Designing a nanobody against a bacterial microcompartment protein

The target is a bacterial microcompartment domain-containing protein from Bacillota, possibly just one domain of it.

Target sequence: MTYGAFGLVEVLGEANAVLVLDRMLKTAEVFYETQDTKCGGHALIFVSGSVSAVTAAVESVKLAPPCKVFQTAVISNPSQEMVQIVEGFKARNKSKRAYEKGQQPYGKLSFFDFMLLW

Starting nanobody, numbered sequentially along the chain: QVQLVESGGGSVQPGESLRLSCQASGRIPRFYQMAWYRQAPGKQRELVARIASSGTTNYGDSAWGRFTISRDNTRNTVYLQMTSLNVEDTAVYYCNGISITLSVDGGIFNYWGRGTQVTVSS

Co-folded model of the target and the binder:
């Protein structure tokens, strides 16, 4: 899959991740891709879209932040290696978060490798 | 308890069409984003199509001009209209939904269906 850009926003805690994601989805035509959780409860939210849409979304949370925003980034025309890294996060993160955040009970091995573990 | 339930899969001949549906069962959260993925034997799962609540769509390379995603926001239902099917489209098709909850137990929730088999053979 070809991406125009990735947008990254770092916040503390899942409630703040929701606030930032909601703002970005309302500001521009972007899609949620995944999030990564750092030590200490920081969440790094990944969105995708055109360069202009992602830039608008990220700028909206920088200029009028709904909560404390730590780091942000816009990665224009990401390399194939970067795309594969993000897709890898999605596979590992979905399996772990899905079980914790309301994933329907498929059992411990119910989803395929791409959706399980991590 | 909420489950995404796919339907409309089956066996068809090359060149034929199928329409997949995905509907939440139980108490239905609002989905900000819904999608179809597929996984063929021996291949990694891939995005086929996704649609935001705004109606904005995004298609994977495999759907190239042949598939159309649509949604009914009032029913939390997503559809995949597949046309000009070929044997390479044989796969298990999975429904996906992203929900956002703003309460004290809020978060970003990722829901998956169990999949529906689509088989294209002559």

Every structure and every change in binding here comes from prediction, not from measurement.

With the starting nanobody as the reference, what does A52I+I98R+I108L do across CDR2 and CDR3?

Result: The variant scores below the reference and has no reliable pose. Binder I98 rests on target Y32, and I108 on target L21 and Y32. Arginine may suit that nonpolar surface poorly, but no substitution is tested separately.

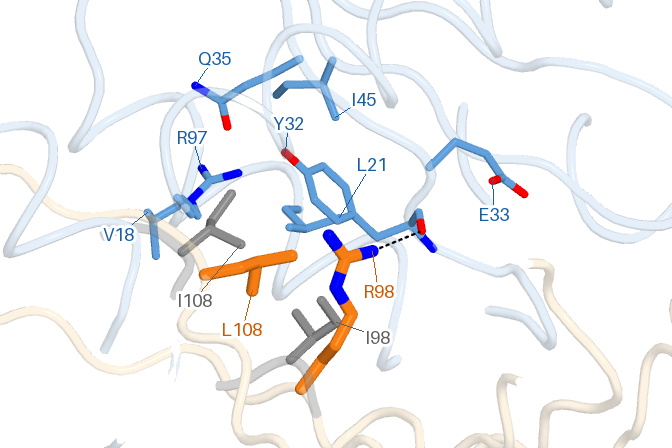
I108L and I98R near target V18, L21 and Y32, with old side chains gray, new ones orange and target residues blue. Dashes in these pictures mark polar contacts in a single prediction; some don't hold up in repeat predictions, and the text doesn't count them.

What about A52L alone, in CDR2?

Result: It is predicted to strengthen binding and becomes the reference. Alanine only grazes target F31, whereas leucine lies against target E29, V30 and F31, probably filling space that a methyl group leaves empty. The pose shifts, and binder S54 gains a hydrogen bond to target E29.

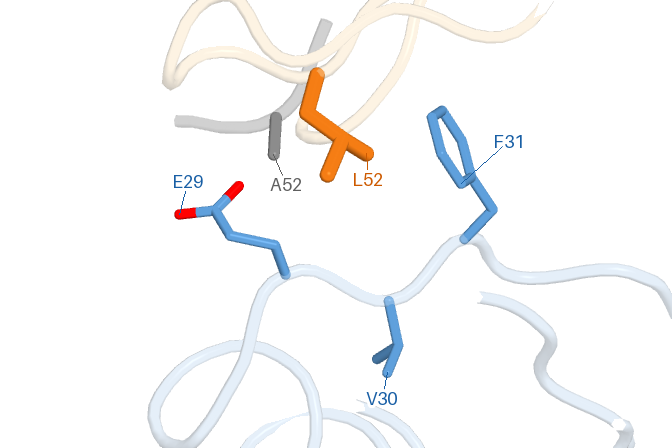
A52L beside target E29, V30 and F31.

How does Y32W+R50K+G107H fare, with a substitution in each CDR?

Result: Predicted affinity is far lower, and no dependable pose emerges. In the reference, binder Y32 contacts target L25, and G107 skims target E14 and V18. Binder R50 lies on target F31, forms a salt bridge with E33 and hydrogen-bonds to S48. Lysine keeps the charge without arginine's flat, hydrogen-bonding head, though either bulky new ring could also be responsible.

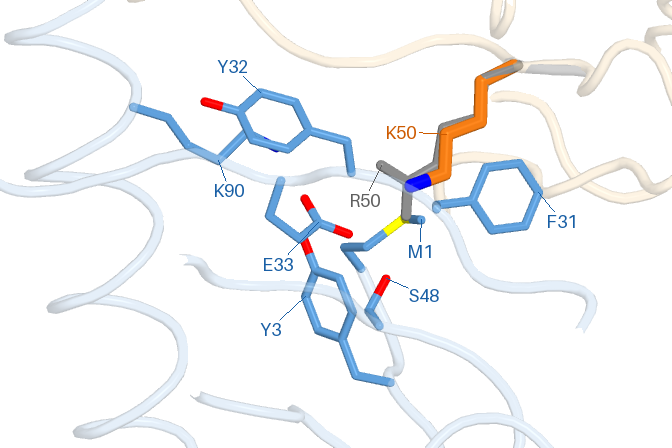
R50K, laid onto the reference pose, near target F31, E33, S48 and K90.

What happens with only R50N, in CDR2?

Result: This scores far below the reference, with no trustworthy pose. Short, neutral asparagine cannot form the salt bridge to target E33 and probably cannot span F31 and S48. Arginine's contacts appear to outweigh its proximity to the like-charged target K90.

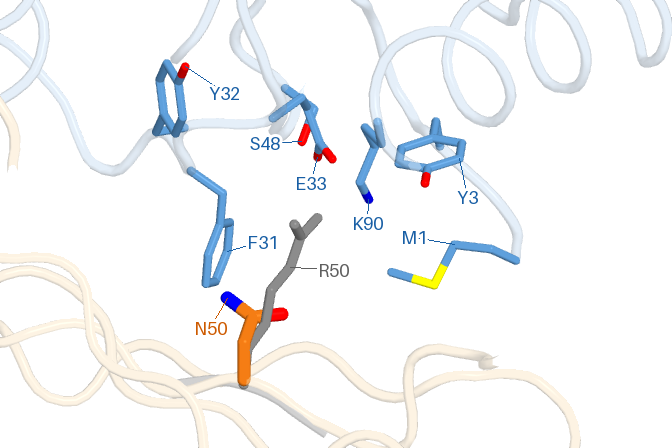
R50N, laid onto the reference pose, near target F31, E33 and S48.

Does S103K+V104I, in CDR3, make a difference?

Result: The score is about level, so the reference stays. The pose shifts, but neither position holds a steady target contact before or after, which may explain the tolerance.

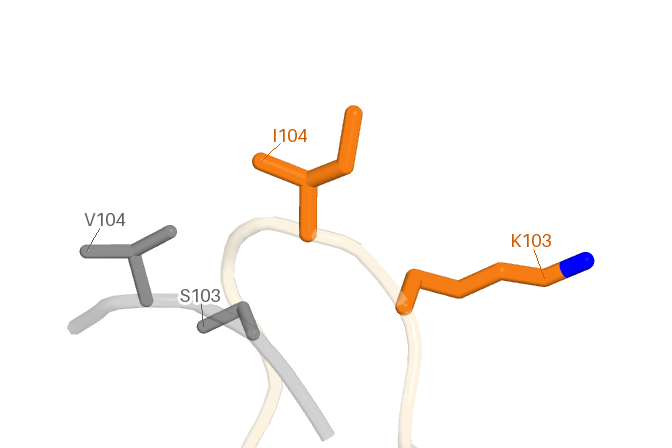
S103K and V104I, with the old binder laid onto the new pose and no target residue close enough to draw.

What follows from Y32M+T56P+S103N, spread over all three CDRs?

Result: Predicted binding is essentially unchanged, and the reference stands. Methionine keeps the contact with target L25 and adds target Y32. Proline touches target E29 but gives up threonine's hydrogen bond to it and the contact with F31, while binder N103 makes no steady contact. Elsewhere, binder Y37 gains target K90 and D61 gains target M1 and T2, but L52 and S54 lose target E29 and I100 loses target L21. These changes may cancel.

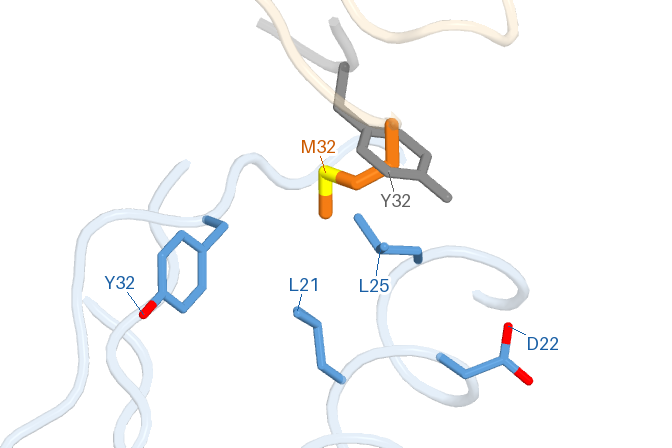
Y32M near target L21, D22, L25 and Y32.

And the run of CDR2 substitutions T56V+T57A+N58E?

Result: The variant is superior by the score and becomes the reference. Valine rests on target E29, without threonine's hydrogen bond or F31 contact, and binder S54 now also packs against E29. Binder position 57 still just brushes target F31. The longer glutamate keeps F31 and reaches target M1. Closer packing may explain the gain, but the credit belongs to the set.

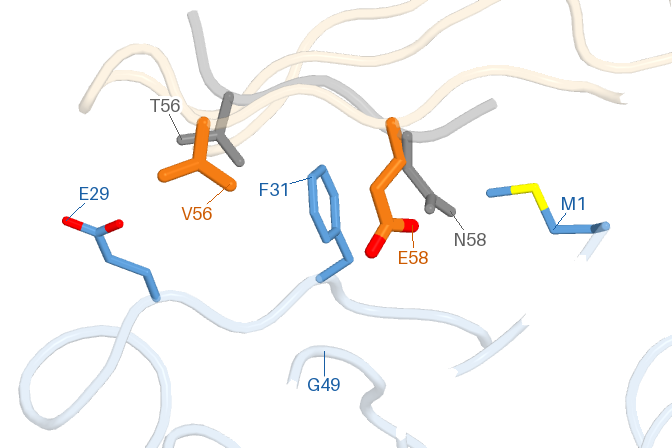
N58E and T56V near target M1, E29 and F31.

Where does L52V+N110R, in CDR2 and CDR3, lead?

Result: It is predicted to weaken binding greatly. The shorter valine keeps target F31 but loses E29 and V30. Binder position 110 trades a faint touch on target Q103 for equally faint ones on Y32, E33, T34 and Y99. Lost packing is a plausible cause, though the arginine may contribute.

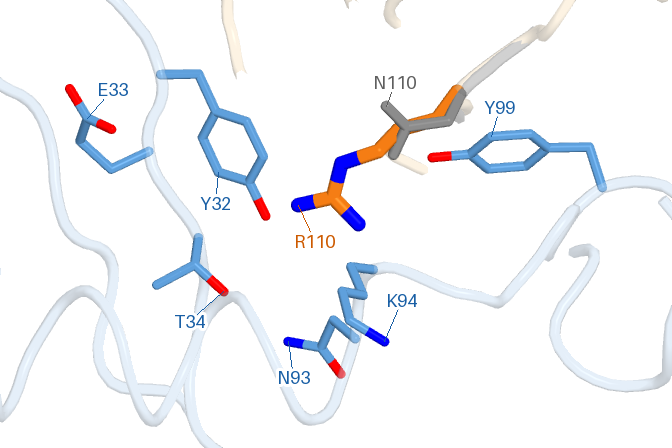
N110R near target Y32, E33, T34 and Y99.

What does S54D do in CDR2?

Result: Predicted affinity is much lower, and the pose becomes uncertain. Serine sits against target E29, so aspartate would put one negative charge beside another. Repulsion is the likely explanation.

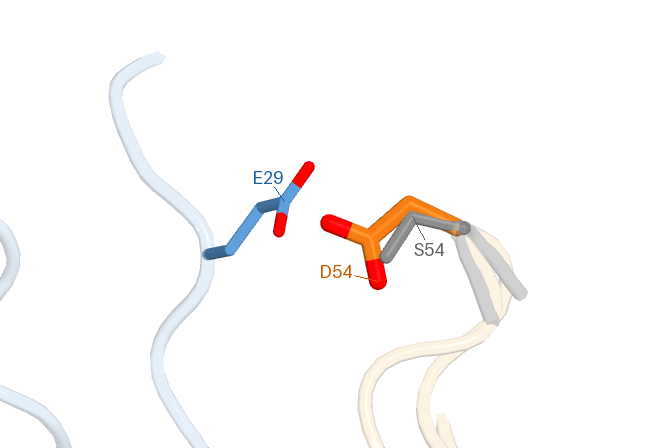
S54D, laid onto the reference pose, beside target E29.

How does Y32H+G106P, in CDR1 and CDR3, compare?

Result: It scores above the reference and replaces it. Histidine keeps tyrosine's contact with target L25 and adds a hydrogen bond to the backbone of target V30. Glycine only skims target E14 and F112, whereas proline settles on the helical target residue V18 and may stiffen the loop. Either or both could account for the gain.

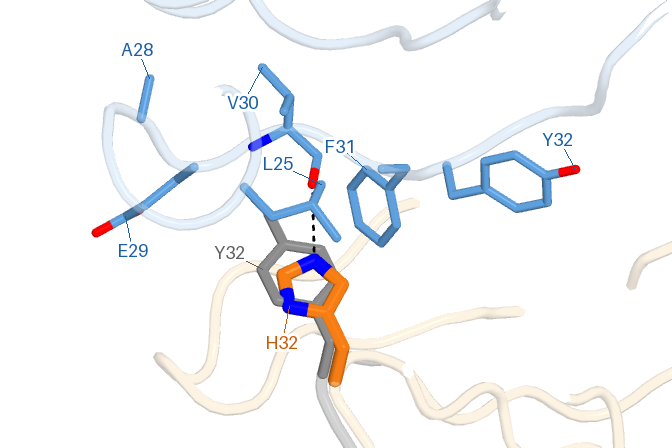
Y32H near target L25 and V30.

What comes of E58N+G107S, in CDR2 and CDR3?

Result: The score barely moves, and the reference is kept. Asparagine contacts target M1 and F31 as glutamate does, suggesting that the charge is dispensable. Serine, like glycine, only grazes target V18, and binder L102 slips off V18 at no evident net cost.

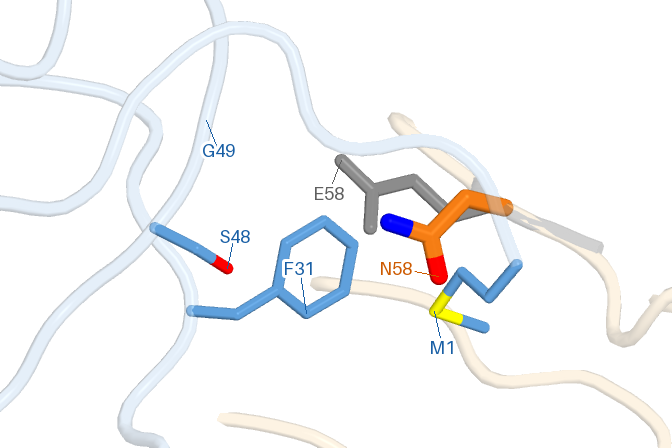
E58N near target M1 and F31.

How about S54E+E58D, both in CDR2?

Result: The pair is inferior by the score. Binder position 54 still meets target E29, and 58 still meets target M1 and F31, but binder I98 loses target Y32 as the pose shifts. An acid beside E29 is again suspect, although the shorter side chain at 58 may share the blame.

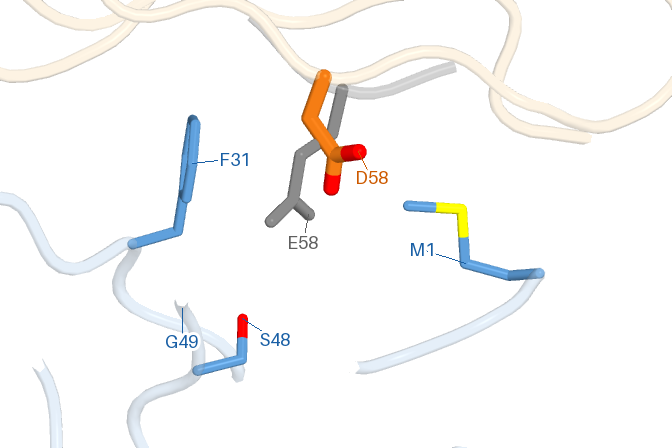
E58D near target M1 and F31.

What is the effect of R50G+N110R, in CDR2 and CDR3?

Result: This variant scores far below the reference. Glycine loses the salt bridge to target E33 and the hydrogen bond to S48, and hardly reaches F31. Binder E58 ends up near the like-charged target E33. Binder R110 replaces a slight touch on target R97 with a hydrogen bond to E33's backbone, apparently no substitute for R50.

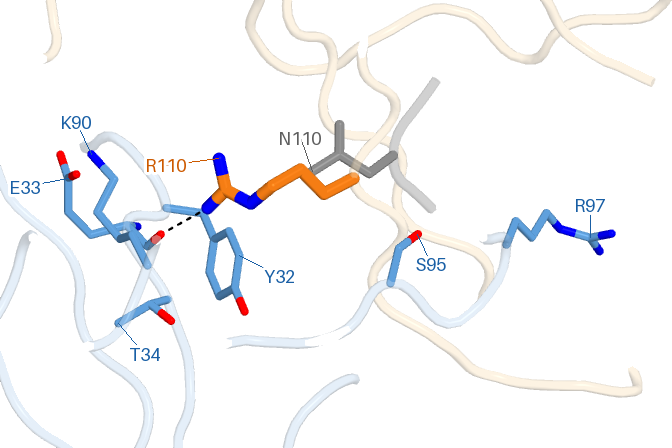
N110R near target Y32, E33 and R97.

What does S54D do now that the reference carries H32 and P106?

Result: Again it is predicted to weaken binding sharply, leaving no reliable pose. Binder S54 still lies against target E29, so the same repulsion probably applies.

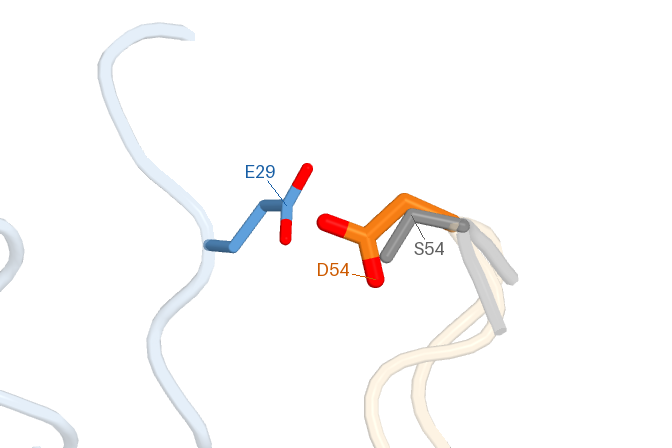
S54D, laid onto the reference pose, next to target E29.

How does R27F+N110Q, in CDR1 and CDR3, turn out?

Result: It is far inferior by the score, with no dependable pose. Binder R27 has no steady target contact, and N110 only brushes target R97. These contacts do not explain the loss.

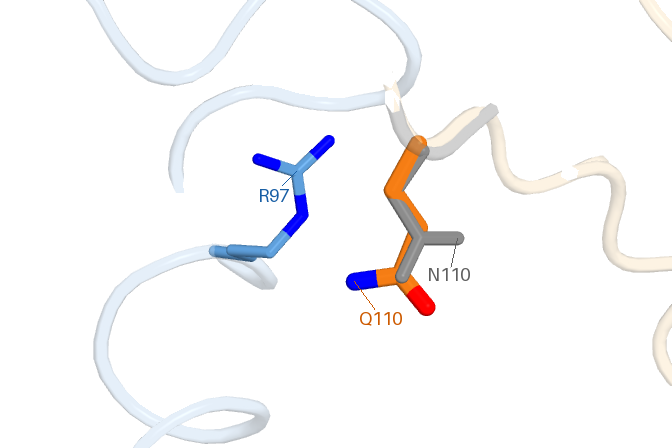
N110Q, laid onto the reference pose, near target R97.

What about Y59E+T101Q, in CDR2 and CDR3?

Result: Predicted affinity is about the same, so the reference remains. Before and after, binder position 59 grazes target M1, and 101 grazes target V18. The backbone of binder W112 gains a hydrogen bond to target Q103 while P106 loses target V18, perhaps an even trade.

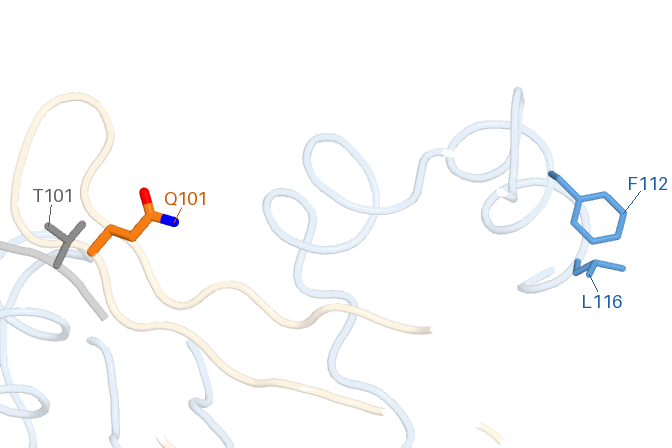
T101Q near target F112 and L116.

What happens with E58N+I100L+G107S, in CDR2 and CDR3?

Result: It scores roughly level and is not adopted. Leucine keeps isoleucine's contacts with target L21 and L25 and extends to V18 and D22, but binder L102 loses V18. Binder N58 retains target M1 and F31, and S107 just skims V18. Either aliphatic side chain seems to suit this helix.

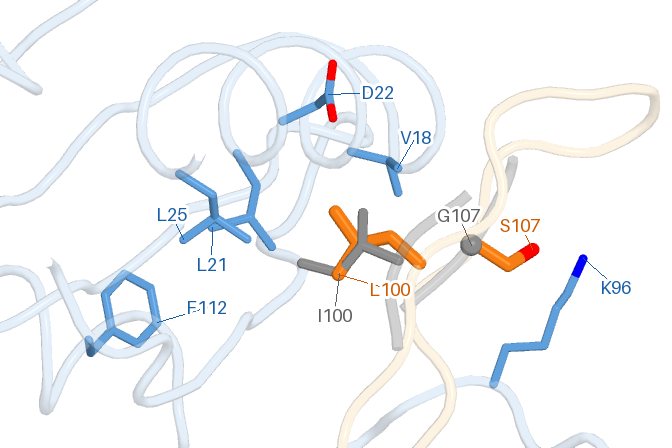
I100L and G107S near target V18, L21, D22 and L25.

How does L52A+N110D, in CDR2 and CDR3, perform?

Result: Predicted affinity is lower. Alanine holds only target F31, giving up E29 and V30, and binder H32 loses its hydrogen bond to V30. Aspartate makes only glancing contact with target K94, R97 and A98. The loss fits leucine's earlier benefit, though the two substitutions cannot be separated here.

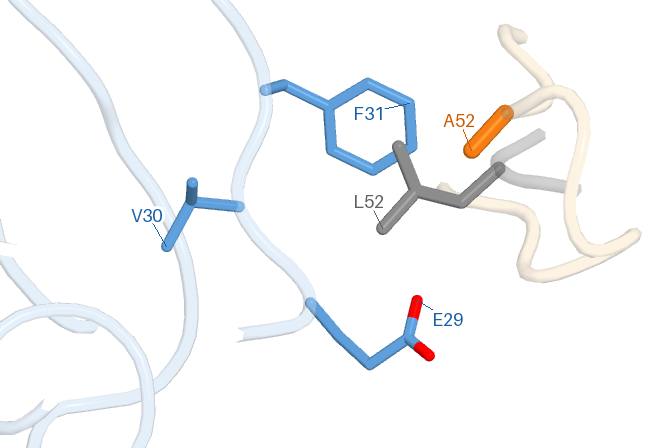
L52A beside target E29, V30 and F31.

What does R27G+V104I do in CDR1 and CDR3?

Result: Predicted binding hardly changes, and the reference stays. Neither position contacts the target steadily, before or after. Binder Q33 loses its packing against target Y32 without an evident net penalty.

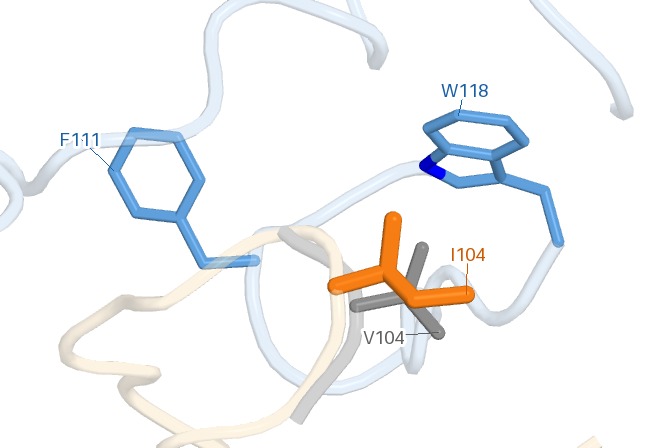
V104I with target F111 and W118.

The best design overall carries Y32H+A52L+T56V+T57A+N58E+G106P. It scores far above the starting nanobody, and its predicted interface is moderately confident.

Final sequence: QVQLVESGGGSVQPGESLRLSCQASGRIPRFHQMAWYRQAPGKQRELVARILSSGVAEYGDSAWGRFTISRDNTRNTVYLQMTSLNVEDTAVYYCNGISITLSVDPGIFNYWGRGTQVTVSS

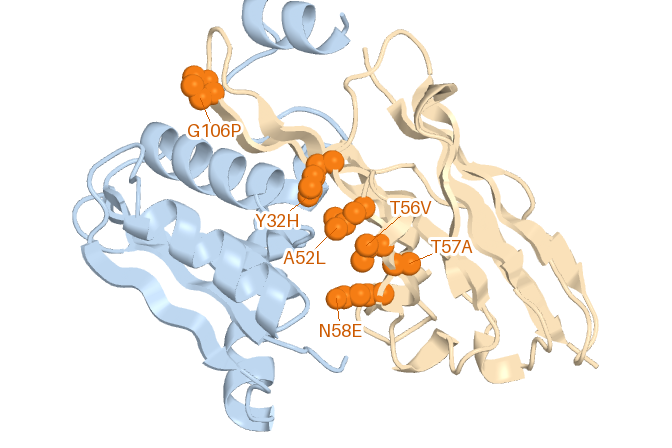
The final complex, with the target pale blue, the binder pale orange and side chains that differ from the start as orange spheres.

What, then, does this target want? Along target E29 to E33, the predictions favor arginine at binder position 50, reaching F31, E33 and S48, and leucine at 52, covering E29, V30 and F31. Single substitutions support both choices. They also favor serine over aspartate at binder 54, beside target E29. With less certainty, they favor valine at binder 56 and either glutamate or asparagine at 58, against target M1 and F31. Binder Q33, present throughout, hydrogen-bonds to the backbone of target Y32.

Over target V18, L21, L25 and the neighboring Y32, the favored design places nonpolar side chains: binder I98, isoleucine or leucine at 100, L102, P106 and I108. Binder H32, introduced together with P106, links target L25 to the backbone of V30.

The predictions argue against replacing binder R50, shortening L52 or putting an acid at 54. Every variant that alters binder N110 also scores lower, though always alongside another substitution. Binder positions 103 and 104 make no steady contact, and the variants that change them bring no predicted gain.